Biochemist: The target is a response regulator from Adhaeribacter, possibly just one domain of it: MPMIPQVFIIDDDEMSCYLTRFMLKLQQAASDIVTYFDAEEALKAIETGLEQGNLPNLILLDLNMPHLDGWEFLDALAPLEEKLTNKLKIFILTSSVDPYDEERSRAYSLVSGFLPKPLSAETANLFKQQFGVNNNE

The starting minibinder is: MSEEEQKEEFLEELVRLFPMLERKIAELEREIKALSKSGDPSDEAILKFLKERLALNFKIAPEMEKEYKKLAQ

A model of the two together, with the target as the first chain:
């Protein structure tokens, strides 16, 4: 089963990042996993990567972060939406217990799903199946 | 990088993650107990989300243990 070339994890919680990275590694789901504890740094990386043609295939985004939260991150991507469509997918992966958050997420075209933490092995394997790319072809 | 070095790094991550997962489970159990005790119907959605989170943590723990035993053998 081919691997996802690059995944960004955007989450300020060290435990969440370790567990998410672990589950992706357990399923051999991703070739390159980049963790951003600061959503603003992730945003800069996406802007640079868009210009260089080097974007992550999948972003796992937490909502509750200091400085720039997950919603502000998504709002910042809105001007780039047309350039990013069909090049990357975002799944919200969050501990939020606010029932409104899932409904709110549906307003963002770049968001493909809303998932509870922690990332399961089953979900990591589904990401591999959906976004994996065979680089030998 | 050697396959043996990757395996060793993965085992070290597992050892680090077990106590973190146990702490998270304990925190969720405490939170669920506190909200259930209040009996406030407005908390039903929050309780559902917390119970879902707890179930996911319980599902992951045996997956981690199984992988540890496989790699350690």
């Amino acid at each position: 089963m081919p691997m996802i070339p690059q995944v960004f994890i955007i989450d300020d919680d060290e435990m969440s990042c370790y567990l998410t990275r672990f589950m992706l590694k357990l399923q051999q789901a991703a070739s390159d996993i980049v963790t951003y504890f600061d959503a603003e740094e992730a945003l800069k990386a996406i802007e640079t990567g868009l210009e260089q043609g080097n974007l992550p295939n999948l972003i796992l985004l937490d909502l509750n972060m200091p400085h720039l939260d997950g919603w502000e991150f998504l709002d910042a991507l809105a001007p780039l939406e047309e350039k990013l469509t069909n090049k990357l997918k975002i799944f919200i992966l969050t501990s939020s217990v606010d029932p409104y958050d899932e409904e709110r997420s549906r307003a963002y075209s770049l968001v493909s799903g809303f998932l509870p933490k922690p990332l399961s092995a089953e979900t990591a394997n589904l990401f591999k199946q959906q976004f994996g790319v065979n680089n030998n072809e | 990088m050697s396959e043996e070095e990757q395996k060793e790094e993965f085992l070290e991550e597992l050892v680090r993650l077990f106590p973190m997962l146990e702490r998270k489970i304990a925190e969720l159990e405490r939170e669920i107990k506190a909200l259930s005790k209040s009996g406030d119907p407005s908390d039903e959605a929050i309780l559902k989300f917390l119970k879902e989170r707890l179930a996911l943590n319980f599902k992951i723990a045996p997956e981690m243990e199984k992988e540890y035993k496989k790699l350690a053998q």

Structural biologist: Every structure and outcome here is a computed prediction, plausible but untested by experiment.

Biochemist: How would you characterise the outcome of M20F in the binder?

Structural biologist: Greatly improved predicted binding, so it becomes the running best. The starting design has no reliable placement on the target, whereas Phe20, in the binder's first helix, settles against target Met15, Ser16 and Leu19. A rigid aromatic ring may anchor this largely hydrophobic patch better than flexible methionine.

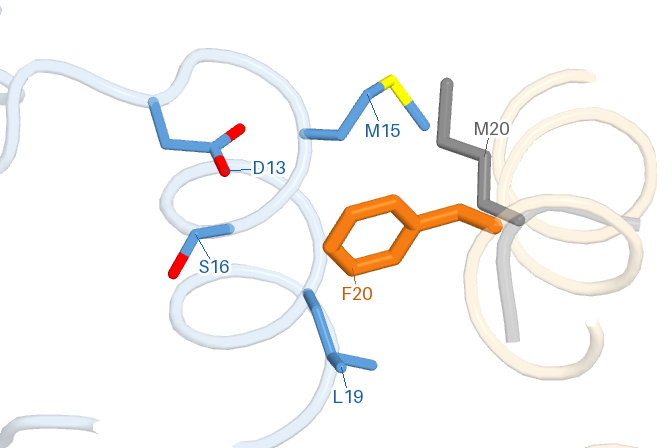
M20F is shown with the old side chain gray, the new one orange, and target Asp13, Met15, Ser16 and Leu19 blue. Here and below, any dashes link polar atoms that lie close in one sampled model; a bond that most other predictions lack is treated as absent in the text.

Biochemist: Is it true, as my colleague thinks, that S38A is predicted to bind more poorly than the running best?

Structural biologist: Yes, far more poorly in the prediction. Binder Ser38, in the first helix, has no lasting contact with the target, yet with alanine the binder's placement becomes uncertain. The contacts don't explain this.

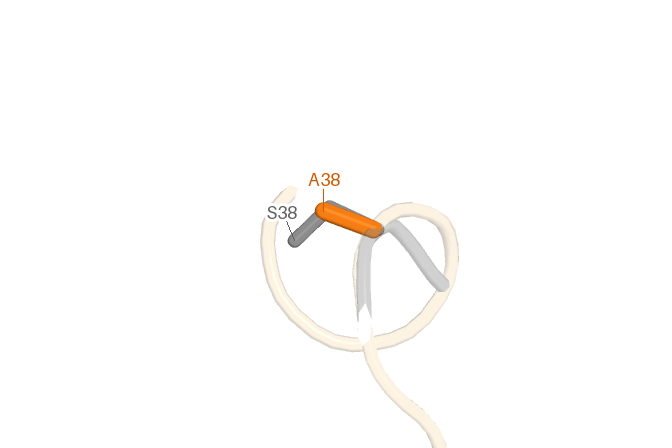
S38A is shown with no target residue close enough to draw.

Biochemist: Quick sanity check on I60M: gain, loss, or wash?

Structural biologist: A large predicted loss. Ile60, in the binder's second helix, nestles among target Leu19, Met23, Pro118 and Ser120, and methionine leaves no convincing complex. Compact, branched isoleucine probably fits better where that target helix and loop meet.

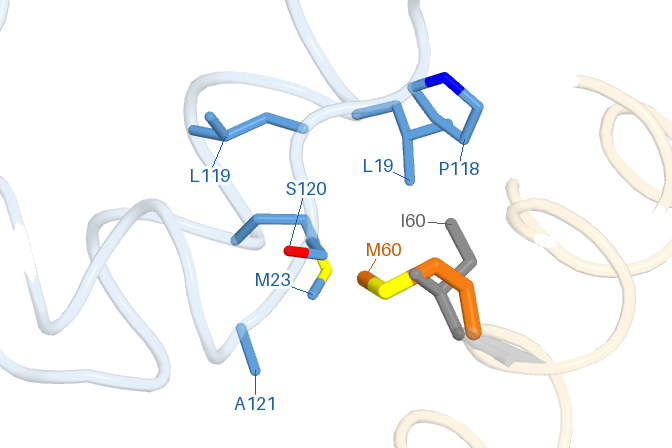
I60M is shown near target Leu19, Met23, Pro118 and Ser120.

Biochemist: Would E13L/L56N be expected to bind less well than the running best?

Structural biologist: Yes, much weaker binding is predicted, with no dependable docking. Binder Glu13 forms salt bridges with target Arg21 and Lys25, while binder Leu56 rests on target Pro116 and Pro118. One edit removes a matching charge and the other makes a hydrophobic contact polar, but this round can't separate their effects.

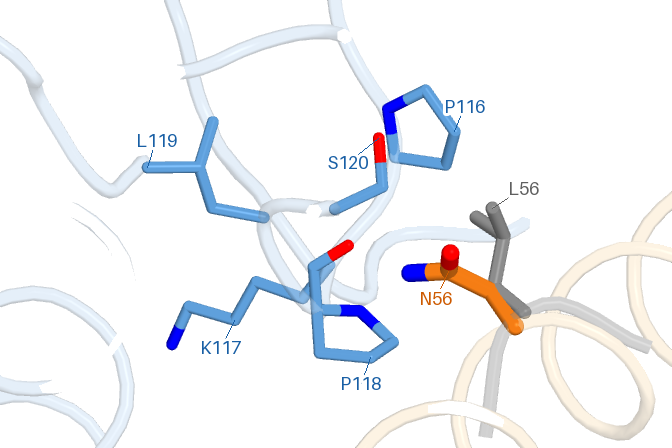
L56N is shown beside target Pro116, Lys117 and Pro118.

Biochemist: Should I expect F10Y/R53L to boost binding?

Structural biologist: No, expect a steep decline and no settled binding mode. Binder Phe10 lies against target Phe22 and Lys25, and binder Arg53 touches target Pro116 and hydrogen-bonds to the Ser96 backbone. Leucine's side chain can't make that bond, though tyrosine's added hydroxyl could also be responsible.

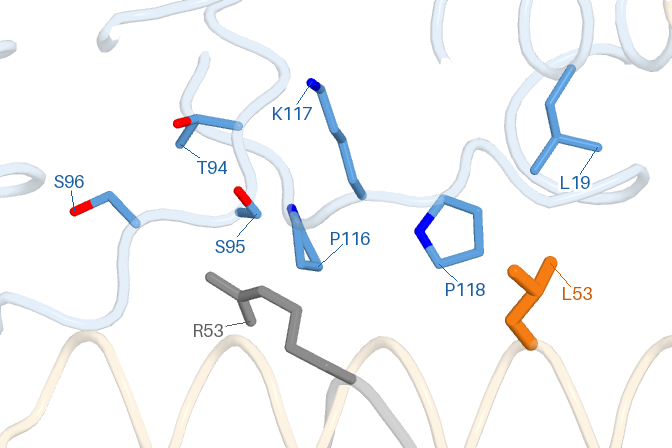
R53L is shown near target Ser95, Ser96 and Pro116.

Biochemist: In which direction does L14W shift predicted affinity?

Structural biologist: Downward; affinity is expected to drop sharply. Leu14, in the binder's first helix, leans on target Phe22, and with tryptophan the binder can't be placed reliably. The indole may be too bulky for that space.

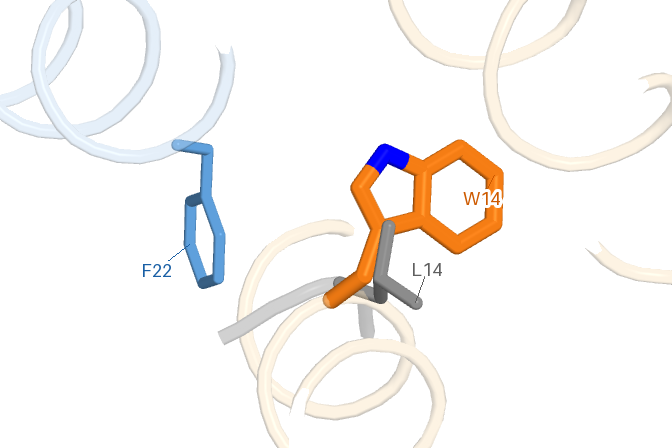
L14W is shown beside target Phe22.

Biochemist: Characterise the outcome of K24N/E52D.

Structural biologist: Improved predicted binding, and both edits join the running best. Binder Lys24 and Glu52 only graze target Asp13 and Pro116, respectively, and their shorter replacements make no persistent contact. Meanwhile, binder Arg53 moves its hydrogen bond from the backbone of target Ser96 to that of Ser95, and packs there too. That shift may help, but neither edit can be credited alone.

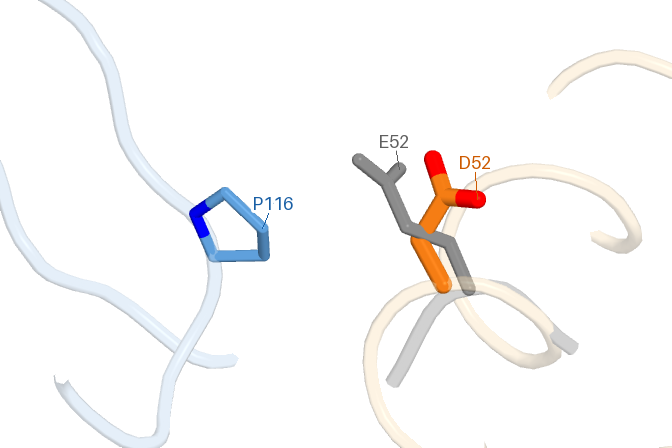
E52D is shown near target Pro116.

Biochemist: My colleague suspects that L56N alone weakens predicted binding. What is your opinion?

Structural biologist: I agree: it is predicted to bind less well. Asparagine hydrogen-bonds to the backbone of target Pro116 and Pro118, but gives up leucine's packing against Pro116. Binder Lys59 also loses its salt bridge to target Glu122, and binder Ile60 leaves target Leu19. The new bonds apparently don't repay those losses.

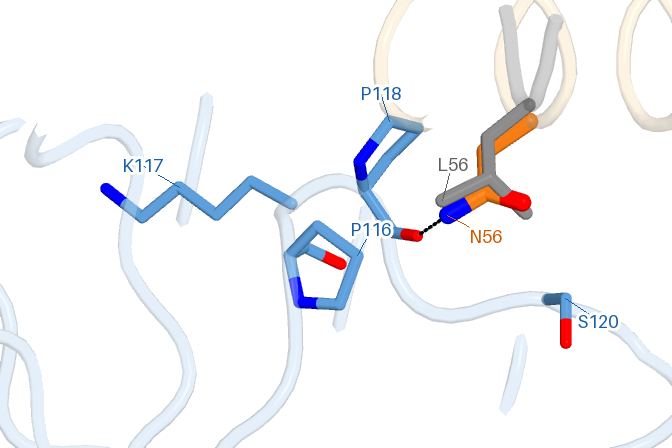
L56N is shown with target Pro116, Lys117, Pro118 and Ser120.

Biochemist: Is R16Y/I46E a gain, a loss, or a wash?

Structural biologist: A predicted wash, so neither edit is kept. Binder position 16 only brushes target Met15 with either side chain. In the binder's second helix, Glu46 retains isoleucine's contact with target Val97 but not Pro99, while in the first, Glu13 picks up target Phe22. Both positions may be tolerant, or the effects may cancel.

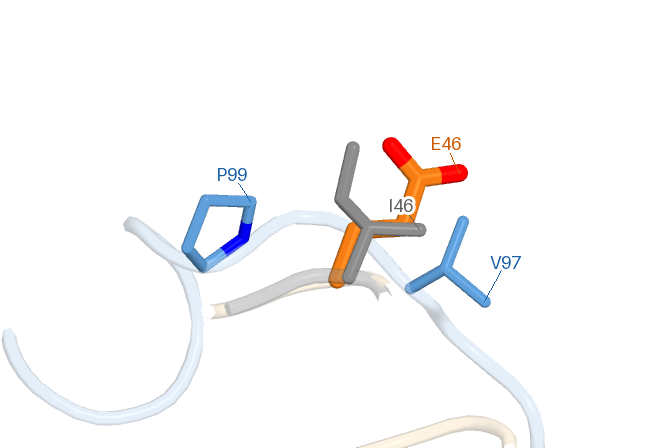
I46E is shown beside target Val97 and Pro99.

Biochemist: Would weaker binding be expected from L17Y?

Structural biologist: Yes, far weaker binding is predicted, and the complex becomes ill-defined. Leu17, in the binder's first helix, sits among target Tyr18, Leu19 and Phe22, a hydrophobic niche that probably can't accommodate a longer ring with a polar tip.

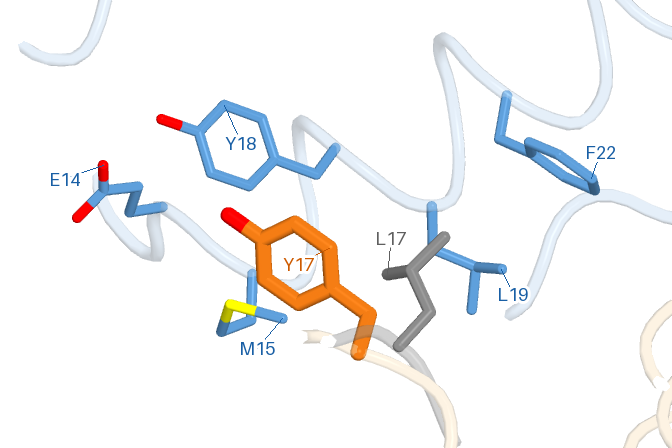
L17Y is shown near target Tyr18, Leu19 and Phe22.

Biochemist: Should I expect a boost from I60M now that K24N/E52D is in place?

Structural biologist: No, expect a large decline. Methionine reaches target Leu19, Met23 and Pro118 but misses Ser120, and the salt bridge from binder Lys59 to target Glu122 disappears. Shape seems to matter here as well as hydrophobicity.

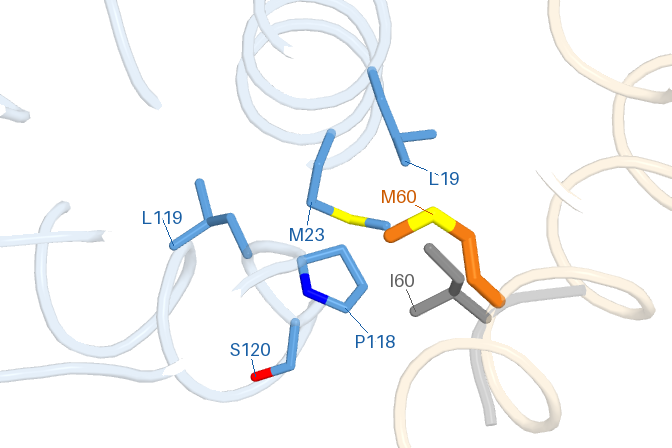
I60M is shown among target Leu19, Met23, Pro118 and Ser120.

Biochemist: Predict which way L21V moves affinity.

Structural biologist: Upward; predicted affinity rises, giving a new running best. In the binder's first helix, Leu21 hardly reaches target Leu19, whereas Val21 packs against it, so the shorter side chain may let the helices sit more snugly. The gain comes even though binder Phe49 loses target Val97 and binder Arg53 loses its hydrogen bond to target Ser95.

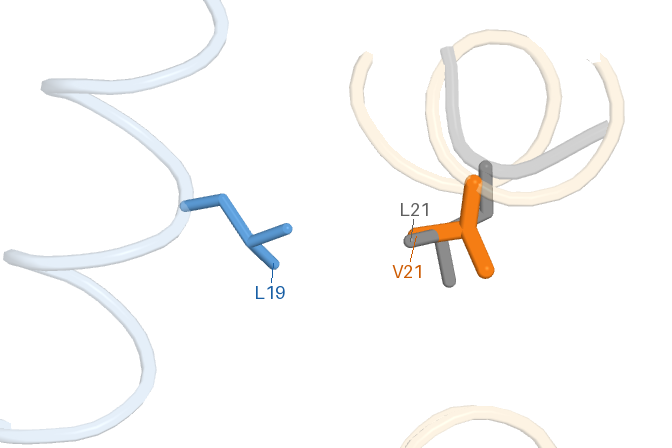
L21V is shown beside target Leu19.

Biochemist: How would you characterise F18G/F58I?

Structural biologist: Impaired predicted binding. Neither binder position holds a stable target contact before or after, and binder Ile46 actually gains target Pro99, so the interface offers no explanation. Removing two rings and putting glycine in a helix might destabilise the binder itself.

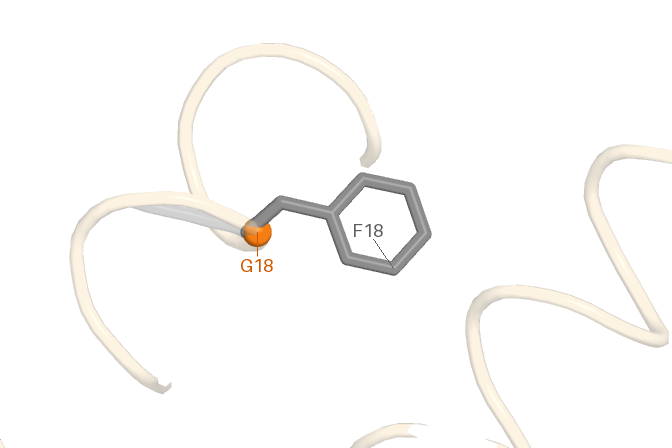
F18G is shown with no target residue within drawing range.

Biochemist: My colleague expects I60M to bind more poorly than the running best with Val21 present. Is that so?

Structural biologist: Yes, modelled binding is weaker. Methionine again keeps isoleucine's hydrophobic partners but loses target Ser120, and binder Lys59 again parts from target Glu122. The repetition suggests that isoleucine helps position its neighbour for that salt bridge.

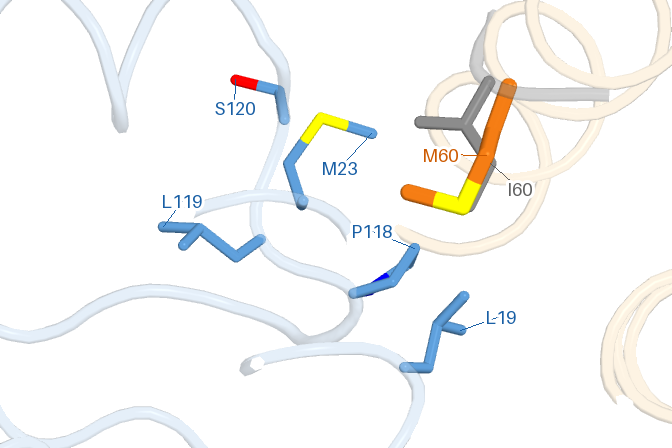
I60M is shown with target Leu19, Met23, Pro118 and Ser120.

Biochemist: Quick check on F10D: gain, loss, or wash?

Structural biologist: A predicted gain, carried into the running best. Binder Phe10 lies across target Phe22, Lys25 and Leu26, and aspartate trades that packing for a salt bridge with Lys25. Binder Glu67 now meets target Phe22, and binder Arg53 regains its bond to the target's Ser95 backbone. An acid plausibly suits this stretch of target helix, which carries positive charge at both Arg21 and Lys25.

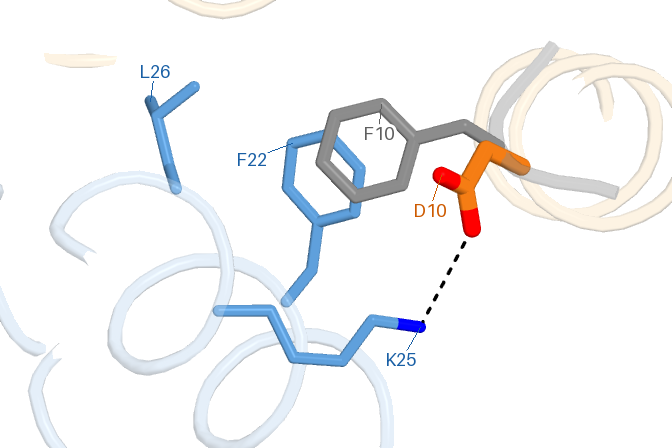
F10D is shown near target Phe22, Lys25 and Leu26.

Biochemist: With Asp10 in place, would L56N be expected to bind less well?

Structural biologist: Yes, weaker binding is predicted. Asparagine again bonds to the backbone of target Pro116 and Pro118 while packing against only the latter. Binder Glu13 loses its salt bridge to target Lys25, binder Met64 slips from target Leu19 to Phe22, and binder Arg16 gains target Tyr18. Covering both proline rings seems worth more than polar bonds, which come at the cost of shedding water.

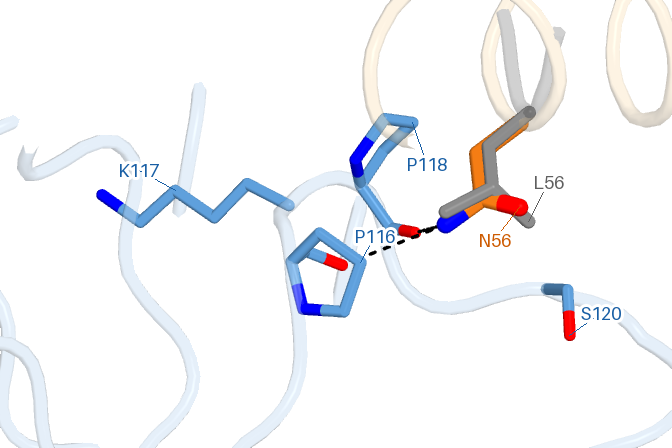
L56N is shown alongside target Pro116, Lys117, Pro118 and Ser120.

Biochemist: Should I expect F20K to strengthen binding?

Structural biologist: No, expect a severe decline. Lysine keeps target Met15 but loses Ser16 and Leu19, and binder Phe49 comes away from target Phe114. Like the original methionine, lysine is flexible and lacks a broad, flat face, which supports the idea that this patch prefers a ring.

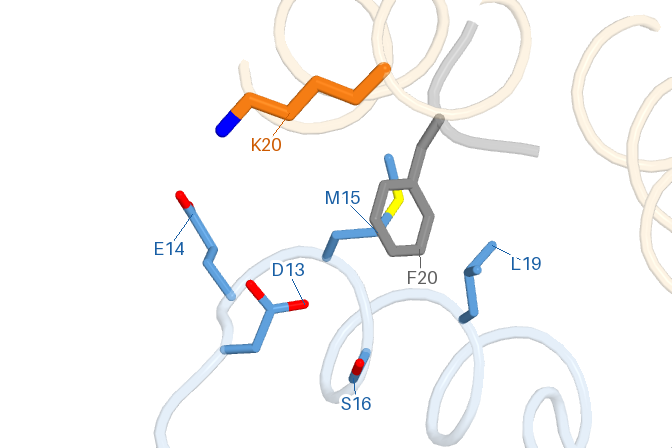
F20K is shown near target Met15, Ser16 and Leu19.

Biochemist: Which way does L17Y shift predicted affinity from the current running best?

Structural biologist: Downward; affinity is expected to drop. Tyrosine keeps target Tyr18 but exchanges Leu19 and Phe22 for Glu14 and Met15, hydrogen-bonding to Glu14. Other contacts appear, including a salt bridge from binder Arg16 to target Glu14. However, binder Asp10 and Glu13 both lose their bridges to target Lys25, and binder Phe20 loses target Ser16. The ring appears to pull the first helix out of its preferred alignment.

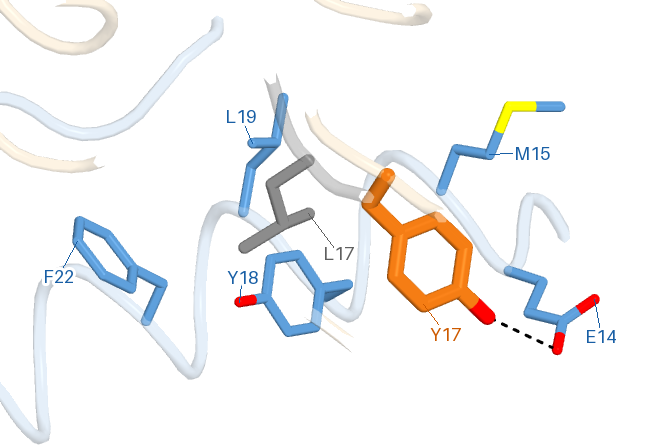
L17Y is shown with target Glu14, Met15, Tyr18, Leu19 and Phe22.

Biochemist: Which design comes out best overall?

Structural biologist: The one carrying F10D/M20F/L21V/K24N/E52D, which has a confidently modelled interface and is predicted to bind far better than the start. Its sequence is: MSEEEQKEEDLEELVRLFPFVERNIAELEREIKALSKSGDPSDEAILKFLKDRLALNFKIAPEMEKEYKKLAQ

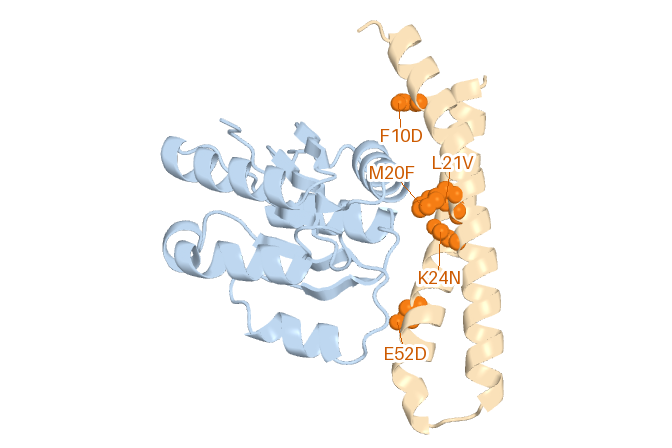
The whole final complex is shown with the target pale blue, the binder pale orange, and side chains that differ from the start as orange spheres.

Biochemist: What does this target want from a binder?

Structural biologist: The predictions favor closely fitted hydrophobic side chains around target Leu19 and Phe22. On the binder's first helix, that means aromatic Phe20, small Val21, and leucines at 14 and 17. Beside them, acidic Asp10 and Glu13 pair with target Lys25, with Glu13 also reaching target Arg21.

On the binder's second helix, they favor nonpolar Leu56 over target Pro116 and Pro118, and branched Ile60 between the target's helix and loop. Binder Phe49 and Arg53 engage the region around target Ser95 and Pro116, and binder Lys59 pairs with target Glu122, though no round isolates those three side chains.

The predictions argue against bulky rings at binder positions 14 and 17, methionine or lysine at 20, asparagine at 56 and methionine at 60. Extra hydrogen bonds don't compensate for lost packing at 17 or 56, and S38A and F18G/F58I suggest caution even with residues that have no stable contact with the target.